User: The target is a DUF1829 domain-containing protein.

Target sequence: MLAVNDLFYLASPMVSSLFLEDVVAWLDENGIRYTPNVKFTGKSGYDHLFDFVIPKSKKRPERILQAINRPSRDEAGATAFAWIDTREVRASDSRAYALPNDSERLVSSSVMDALNSYEVYPILWSKRQEAVEELVV

Starting minibinder: DSDEDRREFNRSIGFFFLEFRDAEEETGLSRAAVREEILEEMEEGLPPERAEQAKAILRKYFGEEQ

Predicted starting complex, target first:
């Protein structure tokens, strides 16, 4: 369980997996309904994989949620492209959110600006409880 | 394609999206001039098949036809 070599678990894919488990636990604890690992074919014809899709309800539109374990300009750009290409084929009121992990270091303003400028609304992991009302229902 | 291949391509495209946004605002170059510079960078920075795919995406989102 926790006896696994820490050096093995410093690899980027393993770190991403652990953060995704934390996000799942948080979603479940707060009763947020979601479908994990959803693939959409974007307007470009390229397939995009999203971590969570929270279905449309009577009160809220469809919400797409991406976890970003190691926030960087490049990861913000990747998320922005995936959203821009996908929103063209979703309902006009669909919304995108990113969950940048700020538990180890602050997320720079340039990363936050990149996400916001493409309408991927950031929810800092440290501030996640502030977003529950928007994601539940 | 694998999740890592998809993520790597998305990072490449995202890099160019942000470069296009920033260059237009920061340089004062025309939209067409910025686009041509970015297309040239794609050819230099990506394998040929990836470069063509990336250029097709860029033209769709930032082409002058828009």
């Amino acid at each position: 369980m926790l006896a696994v070599n820490d050096l093995f678990y410093l690899a980027s894919p393993m770190v991403s997996s652990l953060f995704l488990e934390d996000v799942v636990a948080w979603l479940d604890e707060n009763g947020i309904r979601y479908t994990p690992n959803v693939k959409f074919t974007g307007k470009s014809g390229y397939d995009h994989l999203f971590d969570f899709v929270i279905p449309k309800s009577k009160k809220r539109p469809e919400r797409i949620l991406q976890a970003i374990n190691r926030p960087s300009r490049d990861e913000a750009g990747a998320t922005a492209f995936a959203w821009i290409d996908t929103r063209e084929v979703r309902a006009s009121d669909s919304r995108a959110y990113a969950l940048p992990n700020d538990s180890e270091r602050l997320v720079s303003s340039s990363v936050m600006d990149a996400l916001n400028s493409y309408e991927v609304y950031p929810i800092l992991w440290s501030k996640r409880q502030e977003a529950v009302e928007e994601l539940v229902v | 394609d694998s999740d890592e291949d998809r993520r790597e391509f998305n990072r490449s495209i995202g890099f160019f999206f942000l470069e296009f946004r920033d260059a237009e605002e920061e340089t004062g170059l025309s939209r067409a001039a910025v686009r041509e510079e970015i297309l040239e960078e794609m050819e230099e920075g990506l394998p040929p098949e990836r470069a063509e795919q990336a250029k097709a995406i860029l033209r769709k989102y930032f082409g002058e036809e828009q």

Advisor: All structures and binding outcomes here are computed predictions, so experiments might show something different.

User: The first trial is Y61W/F62R. Binder Tyr61 rests against target Ile84 and Asp85, hydrogen bonding to the latter, while binder Phe62 has no steady contact. Is this variant predicted to bind less well than the start?

Advisor: Yes, it is predicted to bind less well. It has no reliable bound structure, so contacts cannot explain the loss. The starting design remains the parent, on which the next edits are made.

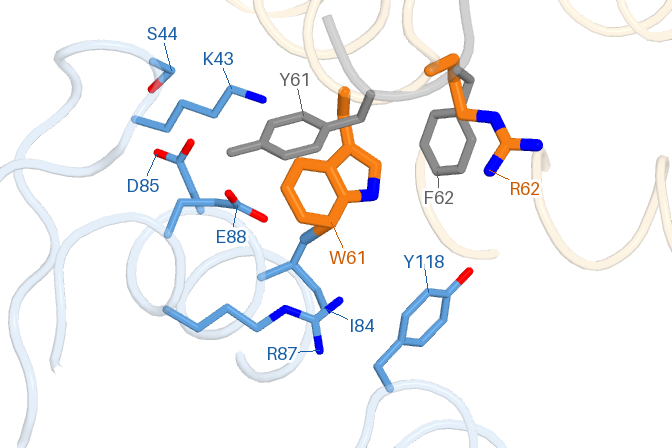
Y61W/F62R near target Ile84, Asp85 and Tyr118, with old side chains gray, new ones orange and target residues blue. In every panel, a dashed line is a polar contact in that particular model; the text counts only contacts that most of the models share.

User: What is the effect of R11Y/D22E/Y61Q? Binder Arg11 and Asp22 form salt bridges with target Glu75 and Arg73 respectively, and binder Tyr61 bonds to target Asp85.

Advisor: Unfavourable: predicted binding suffers, and the parent stays. The variant's placement is uncertain, though disturbing three polar contacts together may be the cost.

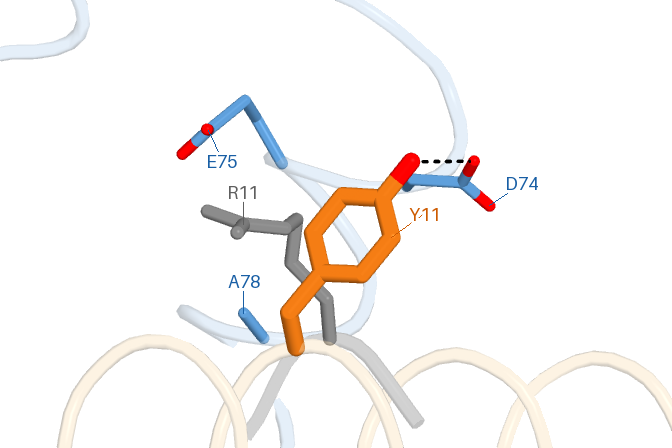
R11Y beside target Asp74, Glu75 and Ala78.

User: In I13M/F20Y/Y61H, binder Ile13 touches target Phe81, binder Phe20 has no steady partner, and binder Tyr61 meets target Ile84 and Asp85. Keep or toss?

Advisor: Keep; predicted binding improves greatly, making this the parent. Met13 still touches target Phe81, His61 preserves the tyrosine's packing and hydrogen bond, and Tyr20 makes no steady contact. Binder Asn10 gains a hydrogen bond to target Tyr46, and binder Leu18 reaches target Tyr118. A flexible methionine and a smaller ring may let the helices settle better, but no edit can be credited alone.

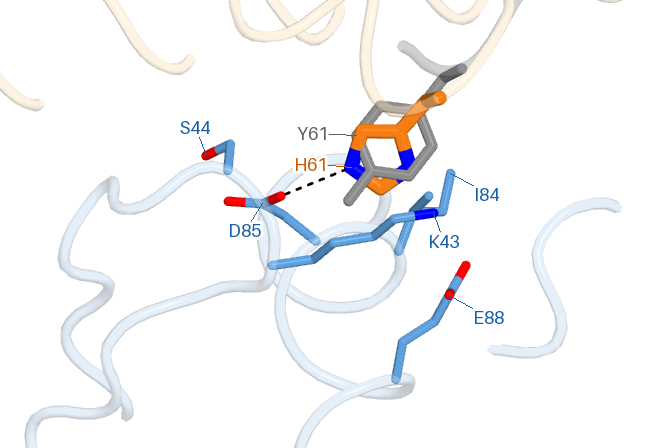
Y61H beside target Ile84 and Asp85.

User: Is R21K/M42I expected to bind less well than the parent? Binder Arg21 touches target Ser117 and Tyr118 and bonds to the serine's backbone. Met42, on binder helix 2, has no steady contact.

Advisor: No, it is predicted to bind better and becomes the parent. Lys21 touches both residues without the hydrogen bond, and Ile42 gains no partner. Lysine's smaller charged tip may fit more easily, but the contacts do not explain the gain.

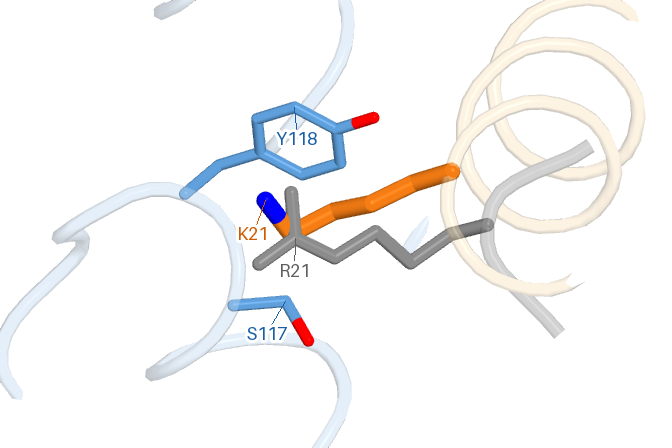
R21K beside target Ser117 and Tyr118.

User: Characterise G14Q/F17M/Q53I/K60Q. Binder Gly14 grazes target Gly77, Ala78 and Phe81, and binder Phe17 lies against target Phe81 and Ile84. On binder helix 3, Gln53 meets target Tyr46, and Lys60 meets target Lys43 and Ser44.

Advisor: Strongly unfavourable in the prediction, with no dependable bound arrangement. Glutamine may crowd the close approach that glycine allows, although the other edits could matter as much.

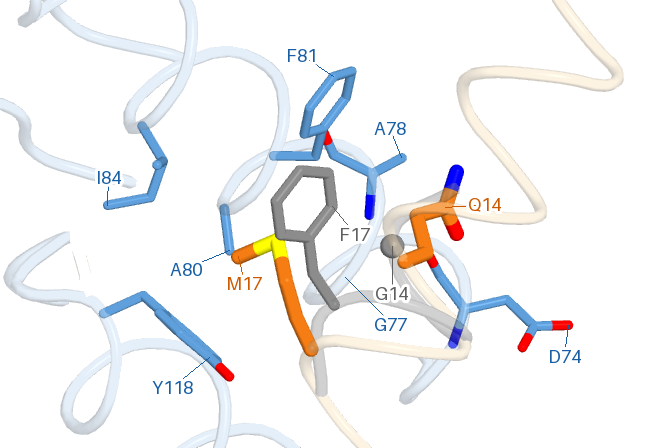
F17M/G14Q near target Gly77, Ala78, Phe81 and Ile84.

User: N10Y replaces the binder asparagine that hydrogen bonds to target Tyr46 and touches target Phe81. Keep or toss?

Advisor: Toss; computed binding worsens sharply. Tyr10 still touches target Phe81 and bonds to target His48 and the Asp47 backbone. However, target Tyr46 loses both the hydrogen bond and its contact with binder Gln53, and the new bonds apparently cannot compensate.

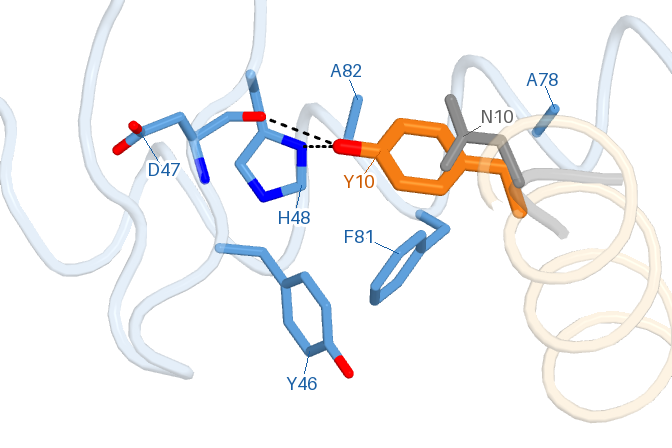
N10Y among target Tyr46, Asp47, His48 and Phe81.

User: Does N10R, replacing that same link to target Tyr46 and Phe81, weaken predicted binding?

Advisor: Yes, modelled binding is weaker. Arg10 touches both rings but lacks the hydrogen bond, and binder Arg6 loses its bond to the target Asp47 backbone. Both replacements suggest that this spot suits a short polar side chain.

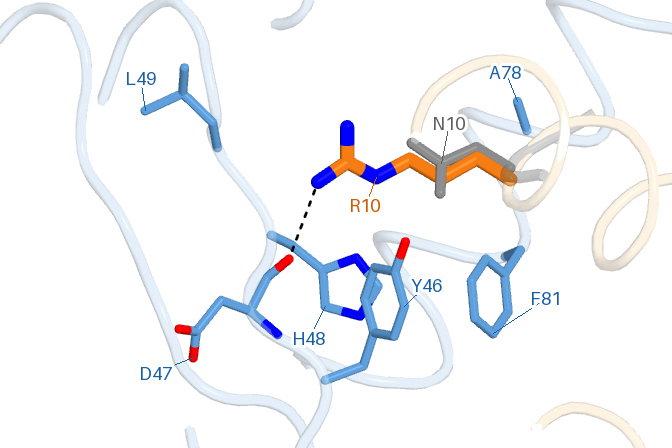
N10R near target Tyr46, Asp47 and Phe81.

User: How does R6K/F17W affect modelled binding? Binder Arg6 lies on target Tyr46 and bonds to the target Asp47 backbone, while binder Phe17 contacts target Phe81, Ile84 and Tyr118.

Advisor: Predicted binding suffers badly. Lys6 only brushes target Tyr46 and loses the backbone bond, while Trp17 lies against all three neighbours. Binder Asn10 lets go of target Tyr46 and Phe81, bonding to the target Ala78 backbone instead. Lysine's shorter reach or tryptophan's bulk may shift helix 1.

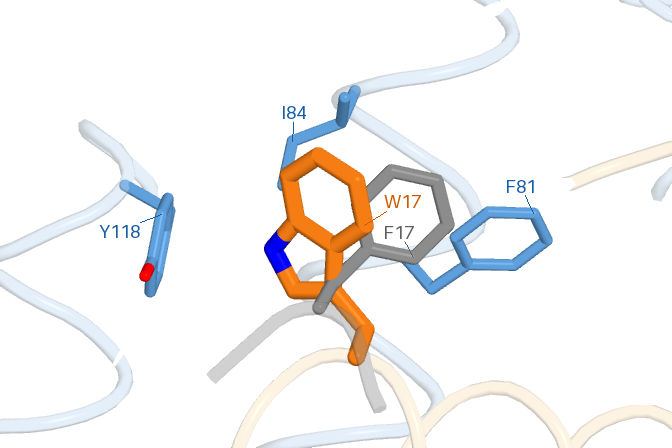
F17W beside target Phe81, Ile84 and Tyr118.

User: In R6F/F9M/R11M/Q53I, binder Arg6, Phe9 and Gln53 all touch target Tyr46, and binder Arg11 pairs with target Glu75. Keep or toss?

Advisor: Toss; binding is predicted to be far weaker, and the binder has no clear placement. Trading three polar side chains for hydrophobic ones plausibly removes bonds that orient it.

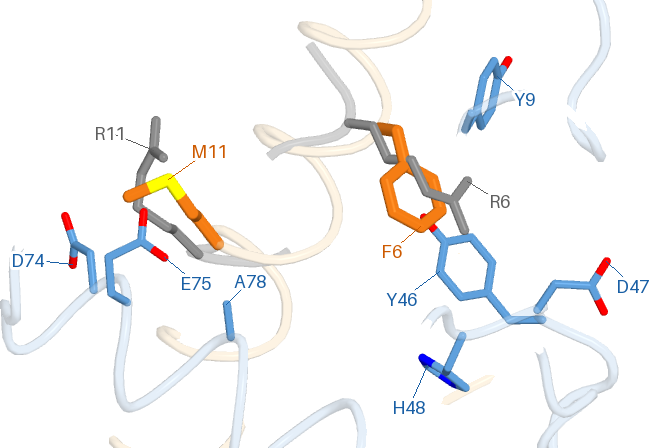
R6F/R11M near target Tyr46, Asp47, Asp74 and Glu75.

User: Is K21L/H61I predicted to bind less well than the parent? Binder Lys21 touches target Ser117 and Tyr118, while binder His61 touches target Ile84 and bonds to target Asp85.

Advisor: Yes, it is expected to bind less well. Leu21 retains only target Tyr118. Ile61 touches target Phe81 and Asp85, but its side chain cannot hydrogen bond. Leaving that carboxylate beside a hydrocarbon may contribute to the loss.

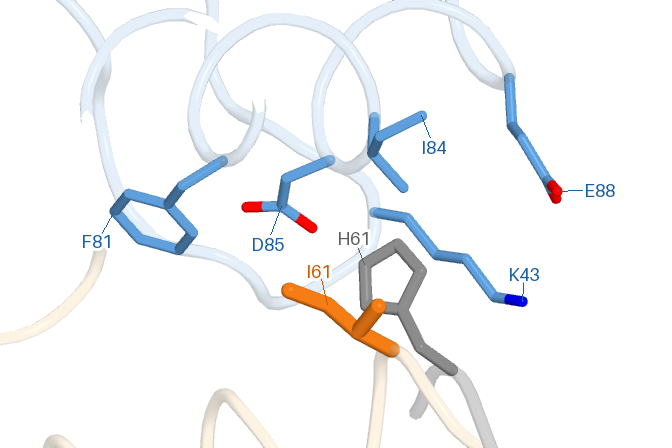
H61I near target Phe81, Ile84 and Asp85.

User: Characterise F9V/M13R/F17Y/D22N. Binder Phe9 sits on target Tyr46, binder Met13 and Phe17 cover target Phe81, and binder Asp22 pairs with target Arg73.

Advisor: Very unfavourable: computed binding falls steeply, and no trustworthy complex emerges. Adding charge to a hydrophobic patch while removing a salt bridge is a possible cause.

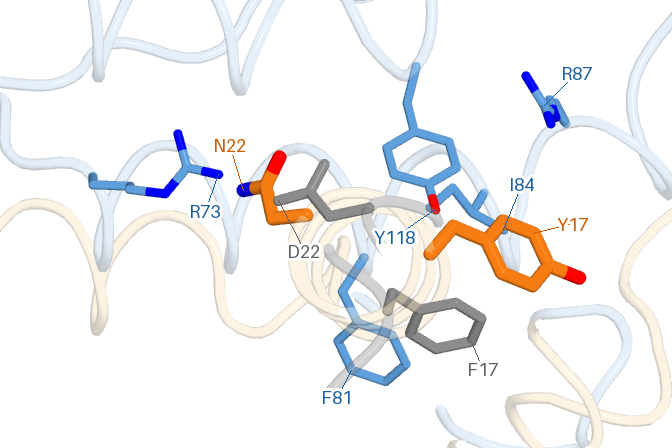
F17Y/D22N laid onto the parent's pose, near target Arg73, Phe81, Ile84 and Tyr118.

User: F17V/L18A/I57H/K60L: keep or toss? Binder Phe17 and Ile57 share target Phe81, binder Leu18 nestles among target Arg73, Gly77, Ala114 and Tyr118, and binder Lys60 meets target Lys43 and Ser44.

Advisor: Toss; predicted binding is much worse. The structure is too uncertain to read contacts from, but shrinking two hydrophobic side chains and making a third polar may hollow out the interface.

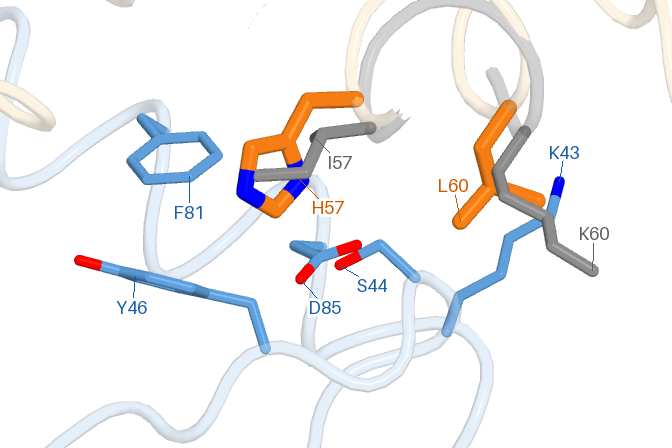
I57H/K60L laid onto the parent's pose, near target Lys43, Ser44, Tyr46 and Phe81.

User: Does R11K/Q53I/H61W weaken computed binding? Binder Arg11, Gln53 and His61 contact target Glu75, Tyr46 and Asp85 respectively.

Advisor: Yes, greatly, according to the prediction, which gives no settled binding mode. Tryptophan may be too bulky at binder position 61, but Q53I also recurs in losing variants, and neither edit is isolated.

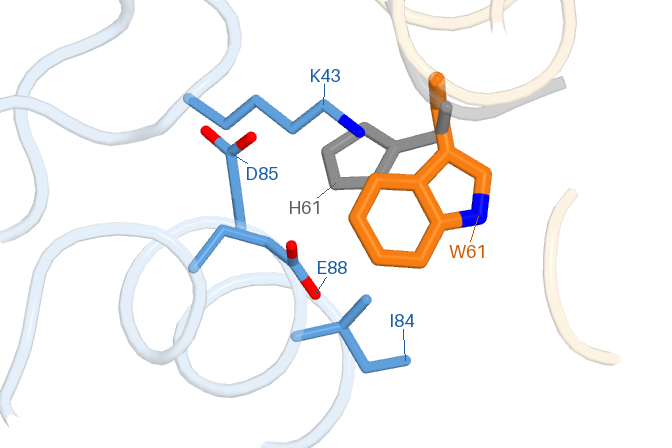
H61W near target Lys43, Ile84, Asp85 and Glu88.

User: What does I57L do? Binder Ile57 fits against target Ser44, Tyr46 and Phe81.

Advisor: Modelled binding suffers heavily. Leu57 keeps target Ser44 and Phe81 but misses target Tyr46, which also loses its hydrogen bond with binder Asn10 and its contact with binder Gln53. The two side chains are isomers, so shape probably matters here, with isoleucine branching closer to the backbone.

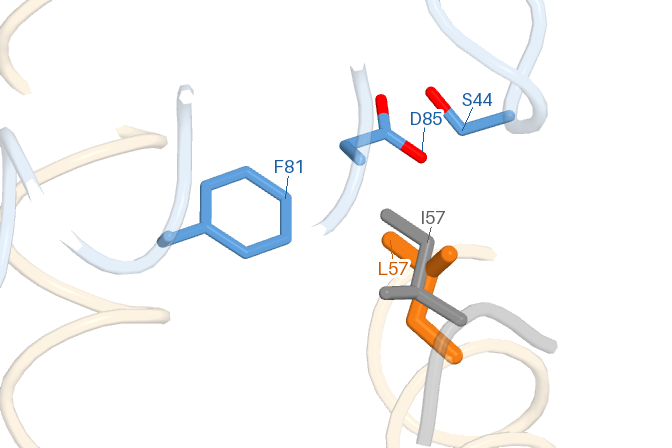
I57L near target Ser44, Phe81 and Asp85, with the old binder laid onto the new pose.

User: K60L alone: keep or toss? Binder Lys60 has a backbone hydrogen bond with target Lys43 and touches target Ser44.

Advisor: Keep; predicted binding improves, and this becomes the parent. Leu60 lies against both residues without the hydrogen bond. Binder Phe62 now reaches target Tyr118, while binder Ile57 loses target Tyr46, so that contact alone seems dispensable. Leucine may help by offering a nonpolar surface and removing a positive charge near the target's lysine.

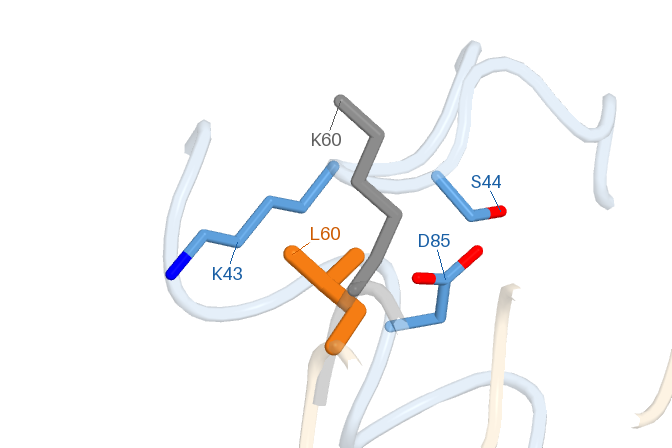
K60L beside target Lys43, Ser44 and Asp85.

User: Is E4A/K55R expected to bind less well than the parent? Neither Glu4 nor Lys55 of the binder steadily touches the target.

Advisor: Yes, it is computed to bind less well. Neither new residue has a steady partner, so the contacts leave this unexplained.

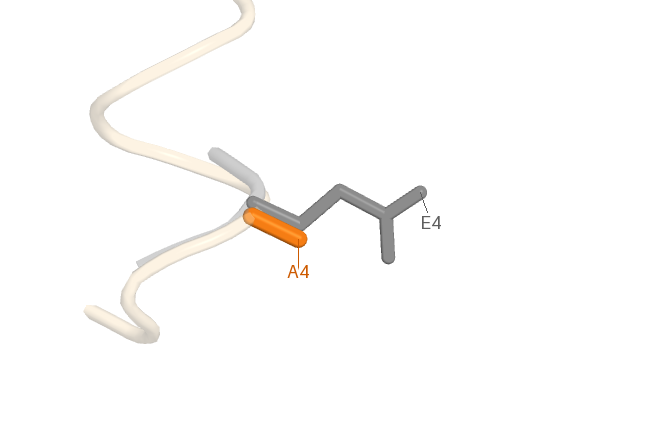
E4A, with no target residue close enough to draw.

User: Characterise K21R/H61Y, which restores two starting residues. Binder Lys21 touches target Ser117 and Tyr118, and binder His61 meets target Ile84 and Asp85.

Advisor: Highly unfavourable: predicted binding drops a long way. Tyr61 makes the same contacts as histidine. Arg21 bonds to target Ser117 but brings its charge close to target Arg73, and binder Phe17, Leu18 and Phe62 all lose their packing against target Tyr118. Charge repulsion, the larger ring at position 61, or both may loosen that cluster.

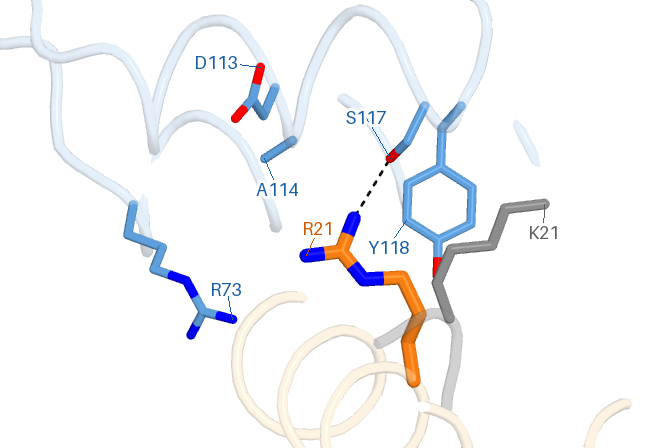
K21R near target Arg73, Ser117 and Tyr118.

User: R7K/R11Y/S12A/E24L: keep or toss? Binder Arg11 touches target Asp74 and forms a salt bridge with target Glu75. Binder Arg7, Ser12 and Glu24 have no steady contacts in the parent.

Advisor: Keep; binding is predicted to improve. Tyr11 spreads over target Asp74, Glu75 and Ala78, replacing the salt bridge with a hydrogen bond. Lys7 just grazes target Glu75, and Ala12 and Leu24 have no steady partners. Broader ring packing or alanine's preference for helices may help, but the edits are not separated, and R11Y also appears in an earlier losing combination.

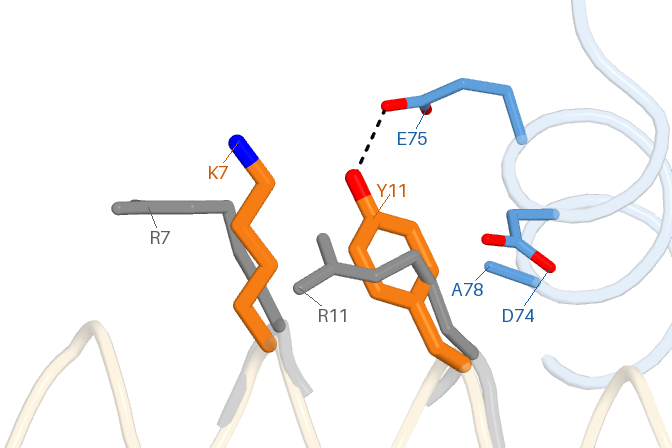
R11Y/R7K beside target Asp74, Glu75 and Ala78.

User: Which design is best overall?

Advisor: The one carrying I13M/F20Y/Y61H, R21K/M42I, K60L and R7K/R11Y/S12A/E24L. It is predicted to bind far better than the start, with a confidently modelled interface.

Final sequence: DSDEDRKEFNYAMGFFFLEYKDALEETGLSRAAVREEILEEIEEGLPPERAEQAKAILRLHFGEEQ

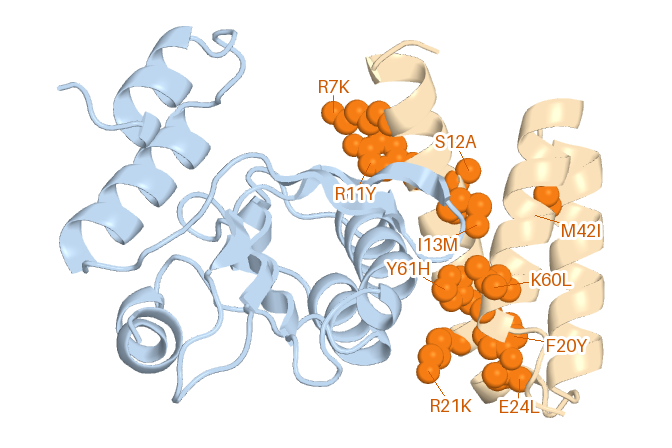
The final complex, with the target pale blue, the binder pale orange and side chains that differ from the start as orange spheres.

User: What does this target want from a binder?

Advisor: The predictions favour a closely fitted hydrophobic centre. Binder Met13, Phe17 and Ile57 cover target Phe81, while binder Phe17, Leu18, Lys21 and Phe62 gather around target Tyr118. Nonpolar Leu60 on the binder suits target Lys43 and Ser44.

Around that centre, they favour well-placed polar groups. Binder Arg6 and Phe9 lie against target Tyr46, with the arginine reaching the target Asp47 backbone, and the short amide of binder Asn10 bonds to that tyrosine. Binder Tyr11 and His61 offer hydrogen-bonding rings to target Glu75 and Asp85 respectively, and acidic binder Asp22 pairs with target Arg73.

On the binder, single edits argue against tyrosine or arginine at 10 and leucine at 57. Combined edits, with less certain blame, argue against arginine at 21 together with tyrosine at 61, tryptophan at 61, isoleucine at 53, crowding Gly14 and replacing Phe17.